# Side-chain replacements in an antibody Fv against a phage coil-containing protein

The target is a coil-containing protein, or possibly one domain of it, from an unclassified member of the Caudoviricetes, the tailed phages.

Target sequence: MTKHRHYDLIVAKAANMDLVVFIKLGDQWQVTGCHDNQVINIASHYDYFLCLHQHKEACLHWLKGGEIECLEGGTWLPFRRSHEWKKEAAVMNPTTKIRIKPKKEKRWIAYNRTTGSTYGTFDTKEVCEGYHPEHQHIEIEAEV

Starting Fv: VH: QVQLQESGAELVRPGASVKLSCKASGYTSIHADMNWVKQRPGQGLEWIGNIETDTGYTNYNQKFKDKATLTVDKSSNTAYIQLSSPTSEDSAVYYCTRSEKEYHYWGQGTTLTVSA VL: DIQLTQSPALMSASPGEKVTMTCSASSSVLLVYWYQQKPRSSPKPWIYLTSKLNSGVPARFSGSGSGTSYSLTISSMEAEDAATYYCQQESASSVTFGGGTKLELK

Modelled complex:
């Protein structure tokens, strides 16, 4: 007995019609249109990807070559997978936390070793030193 | 470039099983469907069914499920359609087509004539 | 199964006229394909992915539509455009062709 190439994908969509369907046309991924939650229209000779609706924006960004992160054990880690869909994909799990990678810039804080107090952030080490010359000066990565 | 070479014209008696072939070359994807399409003289296009070249999975138009049998030989990249118990209504041009991603390729067609 | 209804079944146009033919689906589809067929010839892929022209198709042709309503337009009829045009859709289990629109030169 043979199965359709996209058997698992078709079954997943049939089990949850709210899933977002992406199709690869040429070298570009796109959403299958405004009716993607109403019709199962999956042909074996195309490449498809599915995600939960909550992950739509992050998933599309990633499929278009952008960077996304997944929260694992309290730490945001790069999501590095092929664009081949599997039913076990993180984007199929409602408890998974996924985000478009935020911009990060290097910033400076001043740290008082005696009290444990921190001050900042500052754009440069020189500015940090200017405000708090008596403290330890530490470079950090901060989300902007 | 994908090319599809269909077998030559056939003249058969009613009831004599017939098997048509379509050899694909120049393709770039293993994920393809080979389709068969019937066209009677002066009539439109009727999809008979298709077969996935890598898995052998088939889909049939309900109208043709008891008439046509689709197979593929992966080693020769050749798709086949077998027509059971042909009648004069089966006289038509039979096209094979290959679907790869967004591209569709057509063979030249095979004329089948079922004599009265 | 999704049925495709093409309208009109037969039409004619003079050189230079704008031509529009339609393909209506019984339920929503993602995209359609169009084929041109001349007598004694196999159908030729003409428009793919609803709106993109196959190689060698003159720029006077265009395709548009979404959901259940699709069309093929010729901005200015030329004699070589006289042919029968078919639309097509595809799903997981079936492929459907429209009944065709025969376009004649007036």
């Amino acid at each position: 007995m043979t199965k359709h190439r996209h058997y698992d994908l078709i079954v997943a969509k049939a089990a949850n019609m709210d899933l977002v369907v992406f199709i690869k046309l040429g070298d570009q991924w796109q959403v299958t249109g405004c009716h993607d939650n109403q019709v199962i229209n999956i042909a074996s000779h195309y490449d498809y990807f599915l995600c939960l609706h909550q992950h739509k924006e992050a998933c599309l960004h990633w499929l278009k070559g952008g960077e996304i992160e997944c929260l694992e054990g309290g730490t945001w880690l790069p999501f590095r997978r092929s664009h081949e869909w599997k039913k076990e994909a993180a984007v199929m799990n409602p408890t998974t936390k996924i985000r478009i990678k935020p911009k990060k810039e290097k910033r400076w804080i001043a740290y008082n070793r005696t009290t444990g107090s921190t001050y900042g952030t500052f754009d440069t080490k020189e500015v940090c030193e200017g405000y708090h010359p008596e403290h330890q000066h530490i470079e950090i990565e901060a989300e902007v | 470039q994908v090319q599809l070479q269909e077998s030559g014209a056939e003249l058969v008696r009613p009831g004599a099983s017939v098997k048509l072939s379509c050899k694909a070359s120049g393709y770039t994807s293993i994920h393809a469907d080979m389709n068969w399409v019937k066209q009677r003289p002066g009539q439109g296009l009727e999809w008979i069914g298709n077969i996935e070249t890598d898995t052998g999975y088939t889909n049939y138009n309900q109208k043709f499920k008891d008439k046509a049998t689709l197979t593929v030989d992966k080693s020769s990249n050749t798709a086949y359609i077998q027509l059971s118990s042909p009648t004069s209504e089966d006289s038509a041009v039979y096209y094979c087509t290959r679907s790869e991603k967004e591209y569709h390729y057509w063979g030249q067609g095979t004329t089948l004539t079922v004599s009265a | 199964d999704i049925q495709l209804t093409q309208s009109p079944a037969l039409m004619s146009a003079s050189p230079g006229e704008k031509v529009t033919m339609t393909c209506s689906a019984s339920s929503s589809v993602l995209l359609v394909y169009w084929y041109q067929q001349k007598p004694r010839s196999s159908p030729k892929p003409w428009i793919y992915l609803t709106s993109k022209l196959n190689s060698g198709v003159p720029a006077r042709f265009s395709g548009s539509g979404s959901g259940t309503s699709y069309s093929l337009t010729i901005s200015s009829m030329e004699a070589e455009d006289a042919a029968t045009y078919y639309c097509q859709q595809e799903s997981a289990s079936s492929v459907t062709f429209g009944g065709g629109t025969k376009l004649e030169l007036k």

The binding site spanned the target's N-terminal loop around H4 and R5, a strand bearing I23 and L25, and loop residues from T32 to Y46. Antibody residues are marked VH or VL and numbered sequentially along each chain. Each trial modified the template, meaning the best design so far. All structures and binding effects here were computed, and none was measured.

## Trial 1: VH K101→N

The VH K101→N variant, modelled with the target, was seemingly a weaker binder. In CDR-H3, K101 had hydrogen-bonded to target H45 through its backbone. Asparagine retains those backbone atoms, yet no reliable complex emerged, suggesting that the long, charged side chain also mattered.

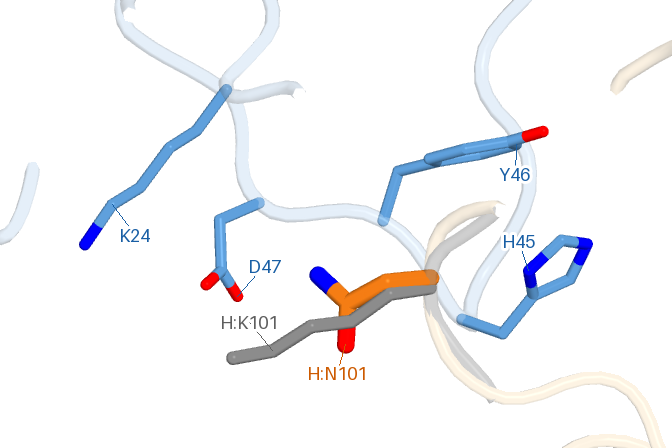
VH K101→N near target H45 and Y46, with the old side chain gray, the new one orange and target residues blue. These views use one predicted model apiece and draw its polar contacts as dashes; a bond that most other predictions lack is treated as absent in the text.

## Trial 2: VH E102→K

With VH E102→K in place, the Fv was predicted to bind the target worse. This CDR-H3 glutamate had hydrogen-bonded to the backbone of target G26. Lysine reverses the charge and cannot accept a side-chain hydrogen bond, which may explain why the binding mode became uncertain.

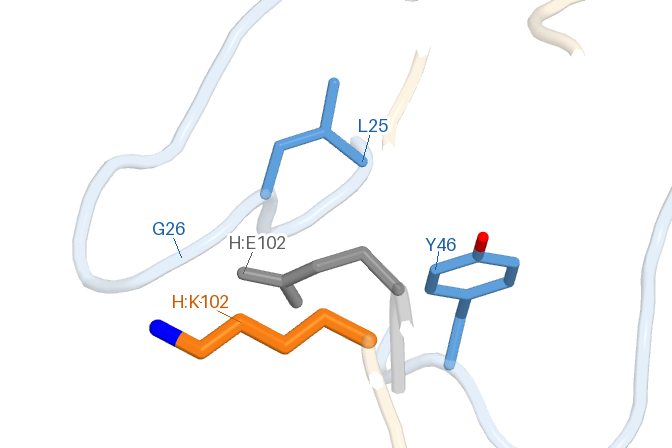
VH E102→K beside target L25, G26 and Y46.

## Trial 3: VL Y33→F

VL Y33→F was predicted to strengthen binding. Removing this CDR-L1 hydroxyl ended a hydrogen bond to target Y46 and left the ring only grazing it. Elsewhere, VH E52 gained a bond to target S44 but lost its packing on H4, while VL A92 switched its backbone bond from target I42 to N41. The benefit may have come from this resettling. The variant became the template.

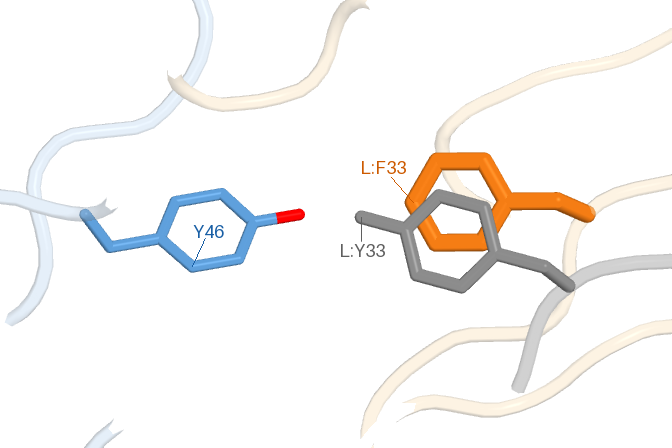
VL Y33→F next to target Y46.

## Trial 4: VH H31→Y/S99→Y and VL S91→N/A92→S

This variant showed greatly reduced predicted binding. VH H31 had hydrogen-bonded to target R5, and VH S99 had rested against target H45. In CDR-L3, VL S91 had brushed target N41 and A43, while VL A92 had packed on N41 and I42. Larger side chains may have crowded the interface, but without a dependable pose no single replacement could be blamed.

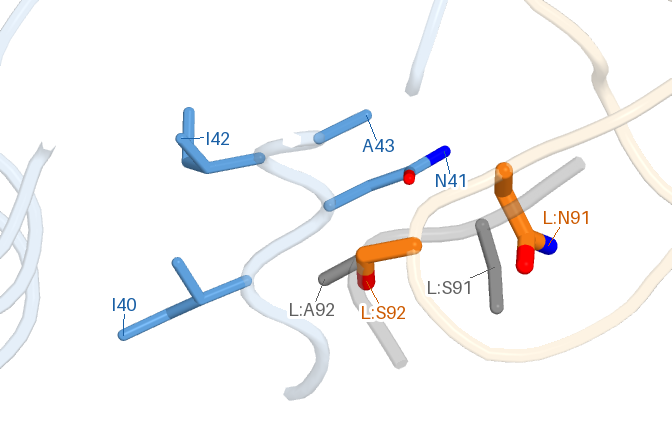
VL S91→N/A92→S alongside target I40 through A43.

## Trial 5: VH H31→Y and VL F33→Y/S91→N/A92→S

With these replacements, predicted affinity fell far below the template's. The set repeated three changes from the preceding trial, spared VH S99 and restored the hydroxyl near target Y46. The complex again could not be placed with confidence, so VH S99→Y was probably not the only problem before.

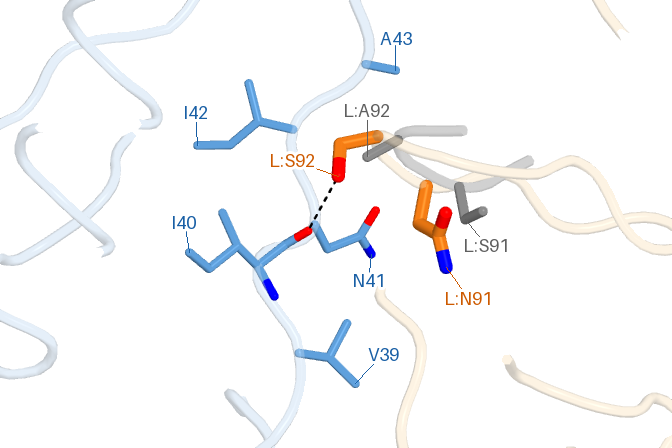
VL S91→N/A92→S alongside target V39 through A43.

## Trial 6: VL S28→Y

Modelled in the complex, the VL S28→Y variant was seemingly a stronger binder. This CDR-L1 serine had no lasting target contact in the template, whereas tyrosine reached target H35 and packed against it. The added aromatic surface apparently outweighed the loss of the bond between VH E52 and target S44. Tyrosine was carried forward.

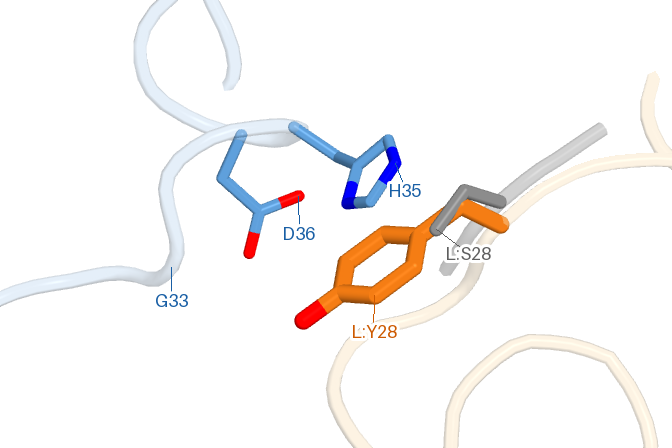
VL S28→Y near target G33, H35 and D36.

## Trial 7: VH E52→D and VL L31→F

With VH E52→D and VL L31→F in place, the Fv was predicted to bind the target better. The shorter CDR-H2 acid gave up a hydrogen bond to the backbone of target R5 and most of its packing. In CDR-L1, phenylalanine extended leucine's contact with target L25 to I23 and Y46, a largely hydrophobic patch suited to a broad ring. VH K101 also gained bonds to target G26 and Y46. Neither replacement was tested alone, and both entered the template.

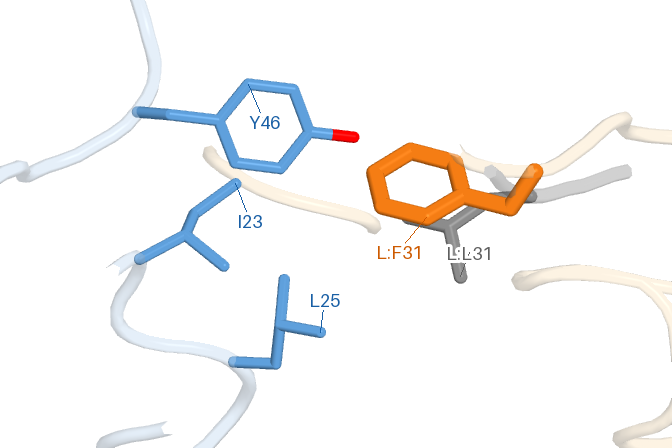
VL L31→F against target I23, L25 and Y46.

## Trial 8: VH Y57→S and VL Y28→F/L30→I/F33→Y

This combination was predicted to weaken binding sharply. It removed the VH Y57 ring that had covered target T2, K3 and H4. It also altered VL Y28 against target H35, VL L30 against T32 and N41, and VL F33 near Y46. Lost packing was a possible cause, but no trustworthy pose was available to show it.

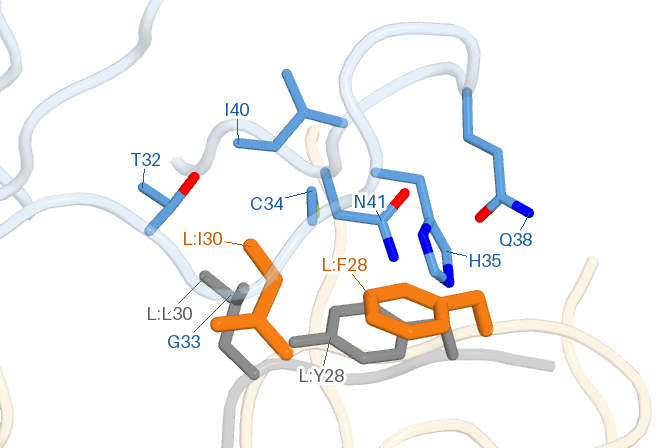
VL Y28→F/L30→I near target T32, H35 and N41.

## Trial 9: VH Y57→R/K101→H

The VH Y57→R/K101→H variant showed much poorer predicted binding. Arginine preserved packing on target T2 and H4, though not K3. Histidine kept only the backbone-to-backbone bond with target H45, dropping lysine's links to G26 and Y46. VL S93 also lost its bond to target H4. Alongside the first trial, this suggested a need for lysine's reach, although the paired changes left the cause open.

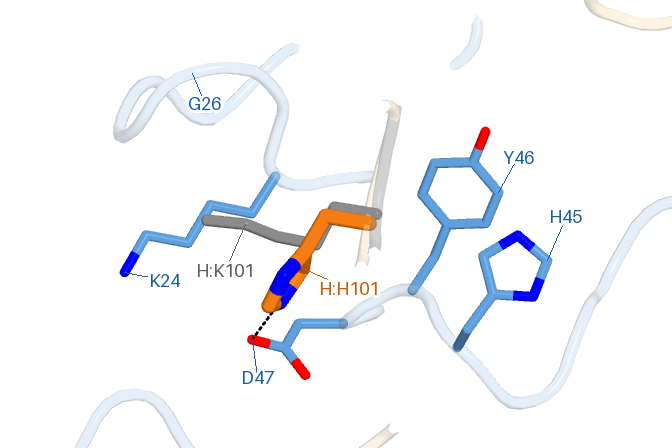
VH K101→H among target G26, H45 and Y46.

## Trial 10: VH T55→N/Y57→R and VL V29→I/A92→R

With this set, predicted affinity rose above the template's. VH N55 packed on target T2, which threonine had only skimmed, and VH R57 again lay against T2 and H4. VL I29, like valine, hardly met target N41. VL R92 replaced alanine's glancing contacts with packing on target V39 and N41 and a hydrogen bond to N41, as suits a long chain with a polar tip. VL Y28 gained contact with target V39, while VL F31 lost I23 and Y46.

All four were kept, though their contributions could not be separated. The tolerance of VH R57 here pointed to VH K101→H as the likelier liability in the preceding trial.

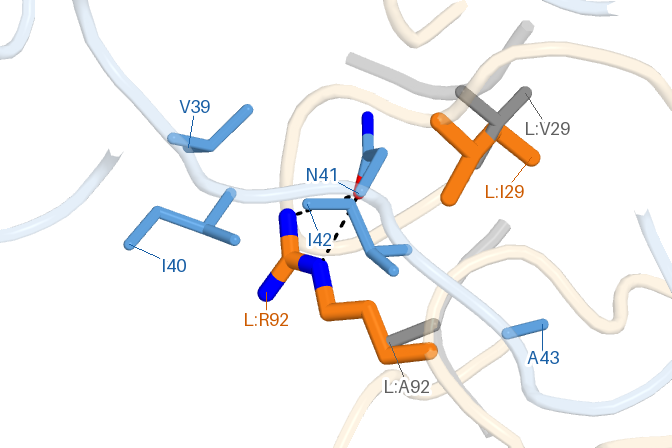
VL V29→I/A92→R near target V39 through A43.

## Trial 11: VH S99→T

The modelled VH S99→T variant was seemingly a far weaker binder. The CDR-H3 serine had packed against target H45. Threonine adds just a methyl group, yet the model found no convincing pose, hinting that this position had little room for branching.

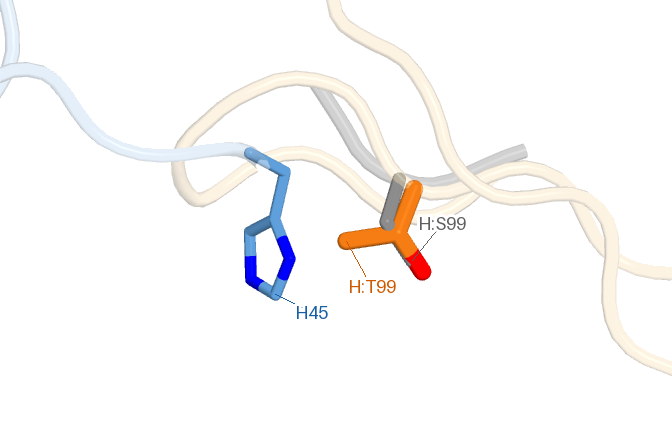
VH S99→T beside target H45.

## Trial 12: VH E100→R and VL S93→T

With VH E100→R and VL S93→T in place, the Fv was predicted to bind the target much worse. Glutamate had only grazed target H45. Arginine bonded to that residue's backbone and formed a salt bridge with target D47, but also approached the positively charged target R5. VL T93 lost serine's hydrogen bonds to target H4 and the S44 backbone, and VH D33 lost its bond to H45. Repulsion and missing bonds may together have outweighed the salt bridge.

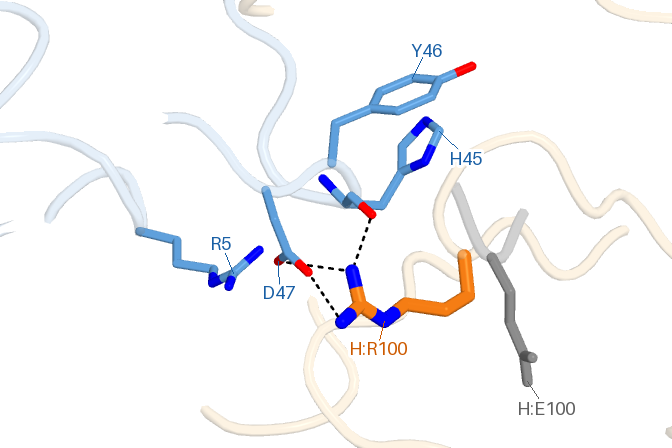
VH E100→R near target R5, H45 and D47.

## Trial 13: VH E102→L and VL E90→M

This pair was predicted to weaken binding severely. VH E102 had packed on target L25 and bonded to the G26 backbone, while VL E90 in CDR-L3 had hydrogen-bonded to target H45 and Y46. Nonpolar side chains cannot reproduce those carboxylate bonds, a likely reason that no well-defined complex was obtained.

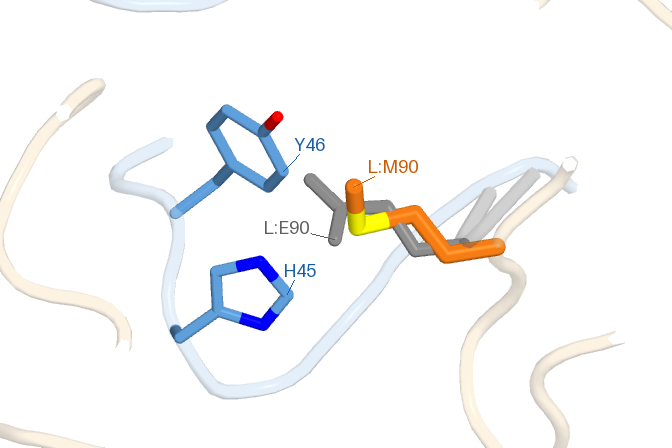
VL E90→M near target H45 and Y46, with the variant overlaid on the template's pose.

## Trial 14: VL F33→L

The VL F33→L variant showed reduced predicted binding. Leucine lost phenylalanine's faint contact with target Y46. Although VL F31 regained that residue, VH D33 lost packing on target H45, VH K101 its bond to G26, and VL Y28 its contact with V39. The ring may have mattered mainly by supporting neighbouring loops.

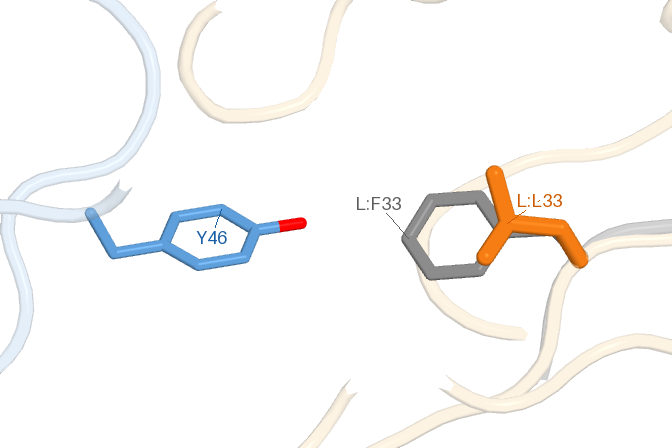
VL F33→L next to target Y46.

## Trial 15: VL R92→I

With VL R92→I, predicted affinity decreased relative to the template. Isoleucine packed on target I10 and I40 and made backbone bonds to H4 and I40, but abandoned arginine's contacts with V39 and N41. VH D33 also lost its bond to target H45, and VH K101 its hold on Y46. The new hydrophobic packing apparently did not repay these losses.

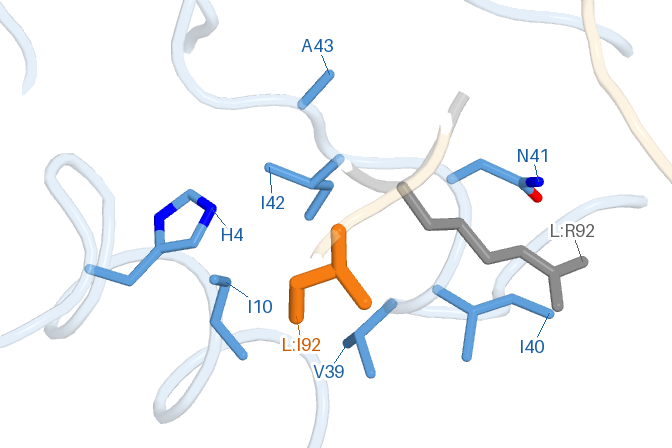
VL R92→I near target I10, V39, I40 and N41.

## The resulting design and what the target favors

The best design came from trial 10 and carried VH E52→D/T55→N/Y57→R and VL S28→Y/V29→I/L31→F/Y33→F/A92→R. Its interface was confidently modelled, and its predicted binding far exceeded that of the starting Fv.

Final Fv: VH: QVQLQESGAELVRPGASVKLSCKASGYTSIHADMNWVKQRPGQGLEWIGNIDTDNGRTNYNQKFKDKATLTVDKSSNTAYIQLSSPTSEDSAVYYCTRSEKEYHYWGQGTTLTVSA VL: DIQLTQSPALMSASPGEKVTMTCSASSYILFVFWYQQKPRSSPKPWIYLTSKLNSGVPARFSGSGSGTSYSLTISSMEAEDAATYYCQQESRSSVTFGGGTKLELK

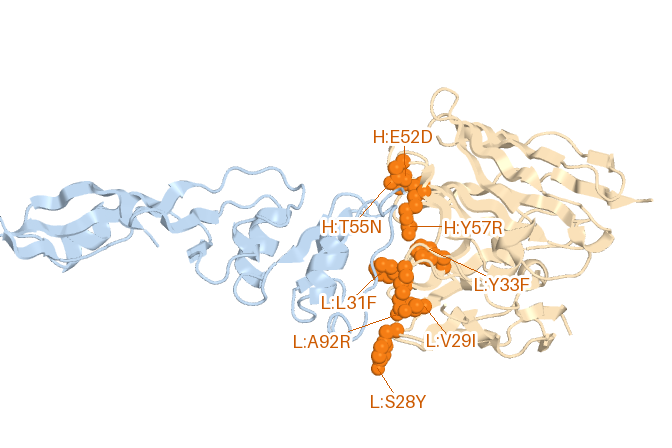
The final complex, with the target pale blue, the Fv pale orange and side chains that differ from the start shown as orange spheres.

The predictions favored a polar core around target S44, H45 and Y46, built from the acids VH D33 and VL E90, the small serines VH S99 and VL S93, and the long lysine VH K101. Glutamate at VH 102 suited the backbone of target G26, and VH H31 held target R5.

Around that core, they favored tyrosine at VL 28 against target H35, arginine over isoleucine at VL 92 against V39 and N41, and phenylalanine over tyrosine or leucine at VL 33. Hydrophobic VL L30, F31 and L49 covered target T32 and L25, while VH N55 and R57 met the target's N-terminus, though none of these was tested alone.

The clearest changes to avoid were branching at VH 99, asparagine at VH 101 and charge reversal at VH 102. Combined replacements also cautioned against nonpolar substitutes for the hydrogen-bonding glutamates, and against a positive charge at VH 100, close to target R5.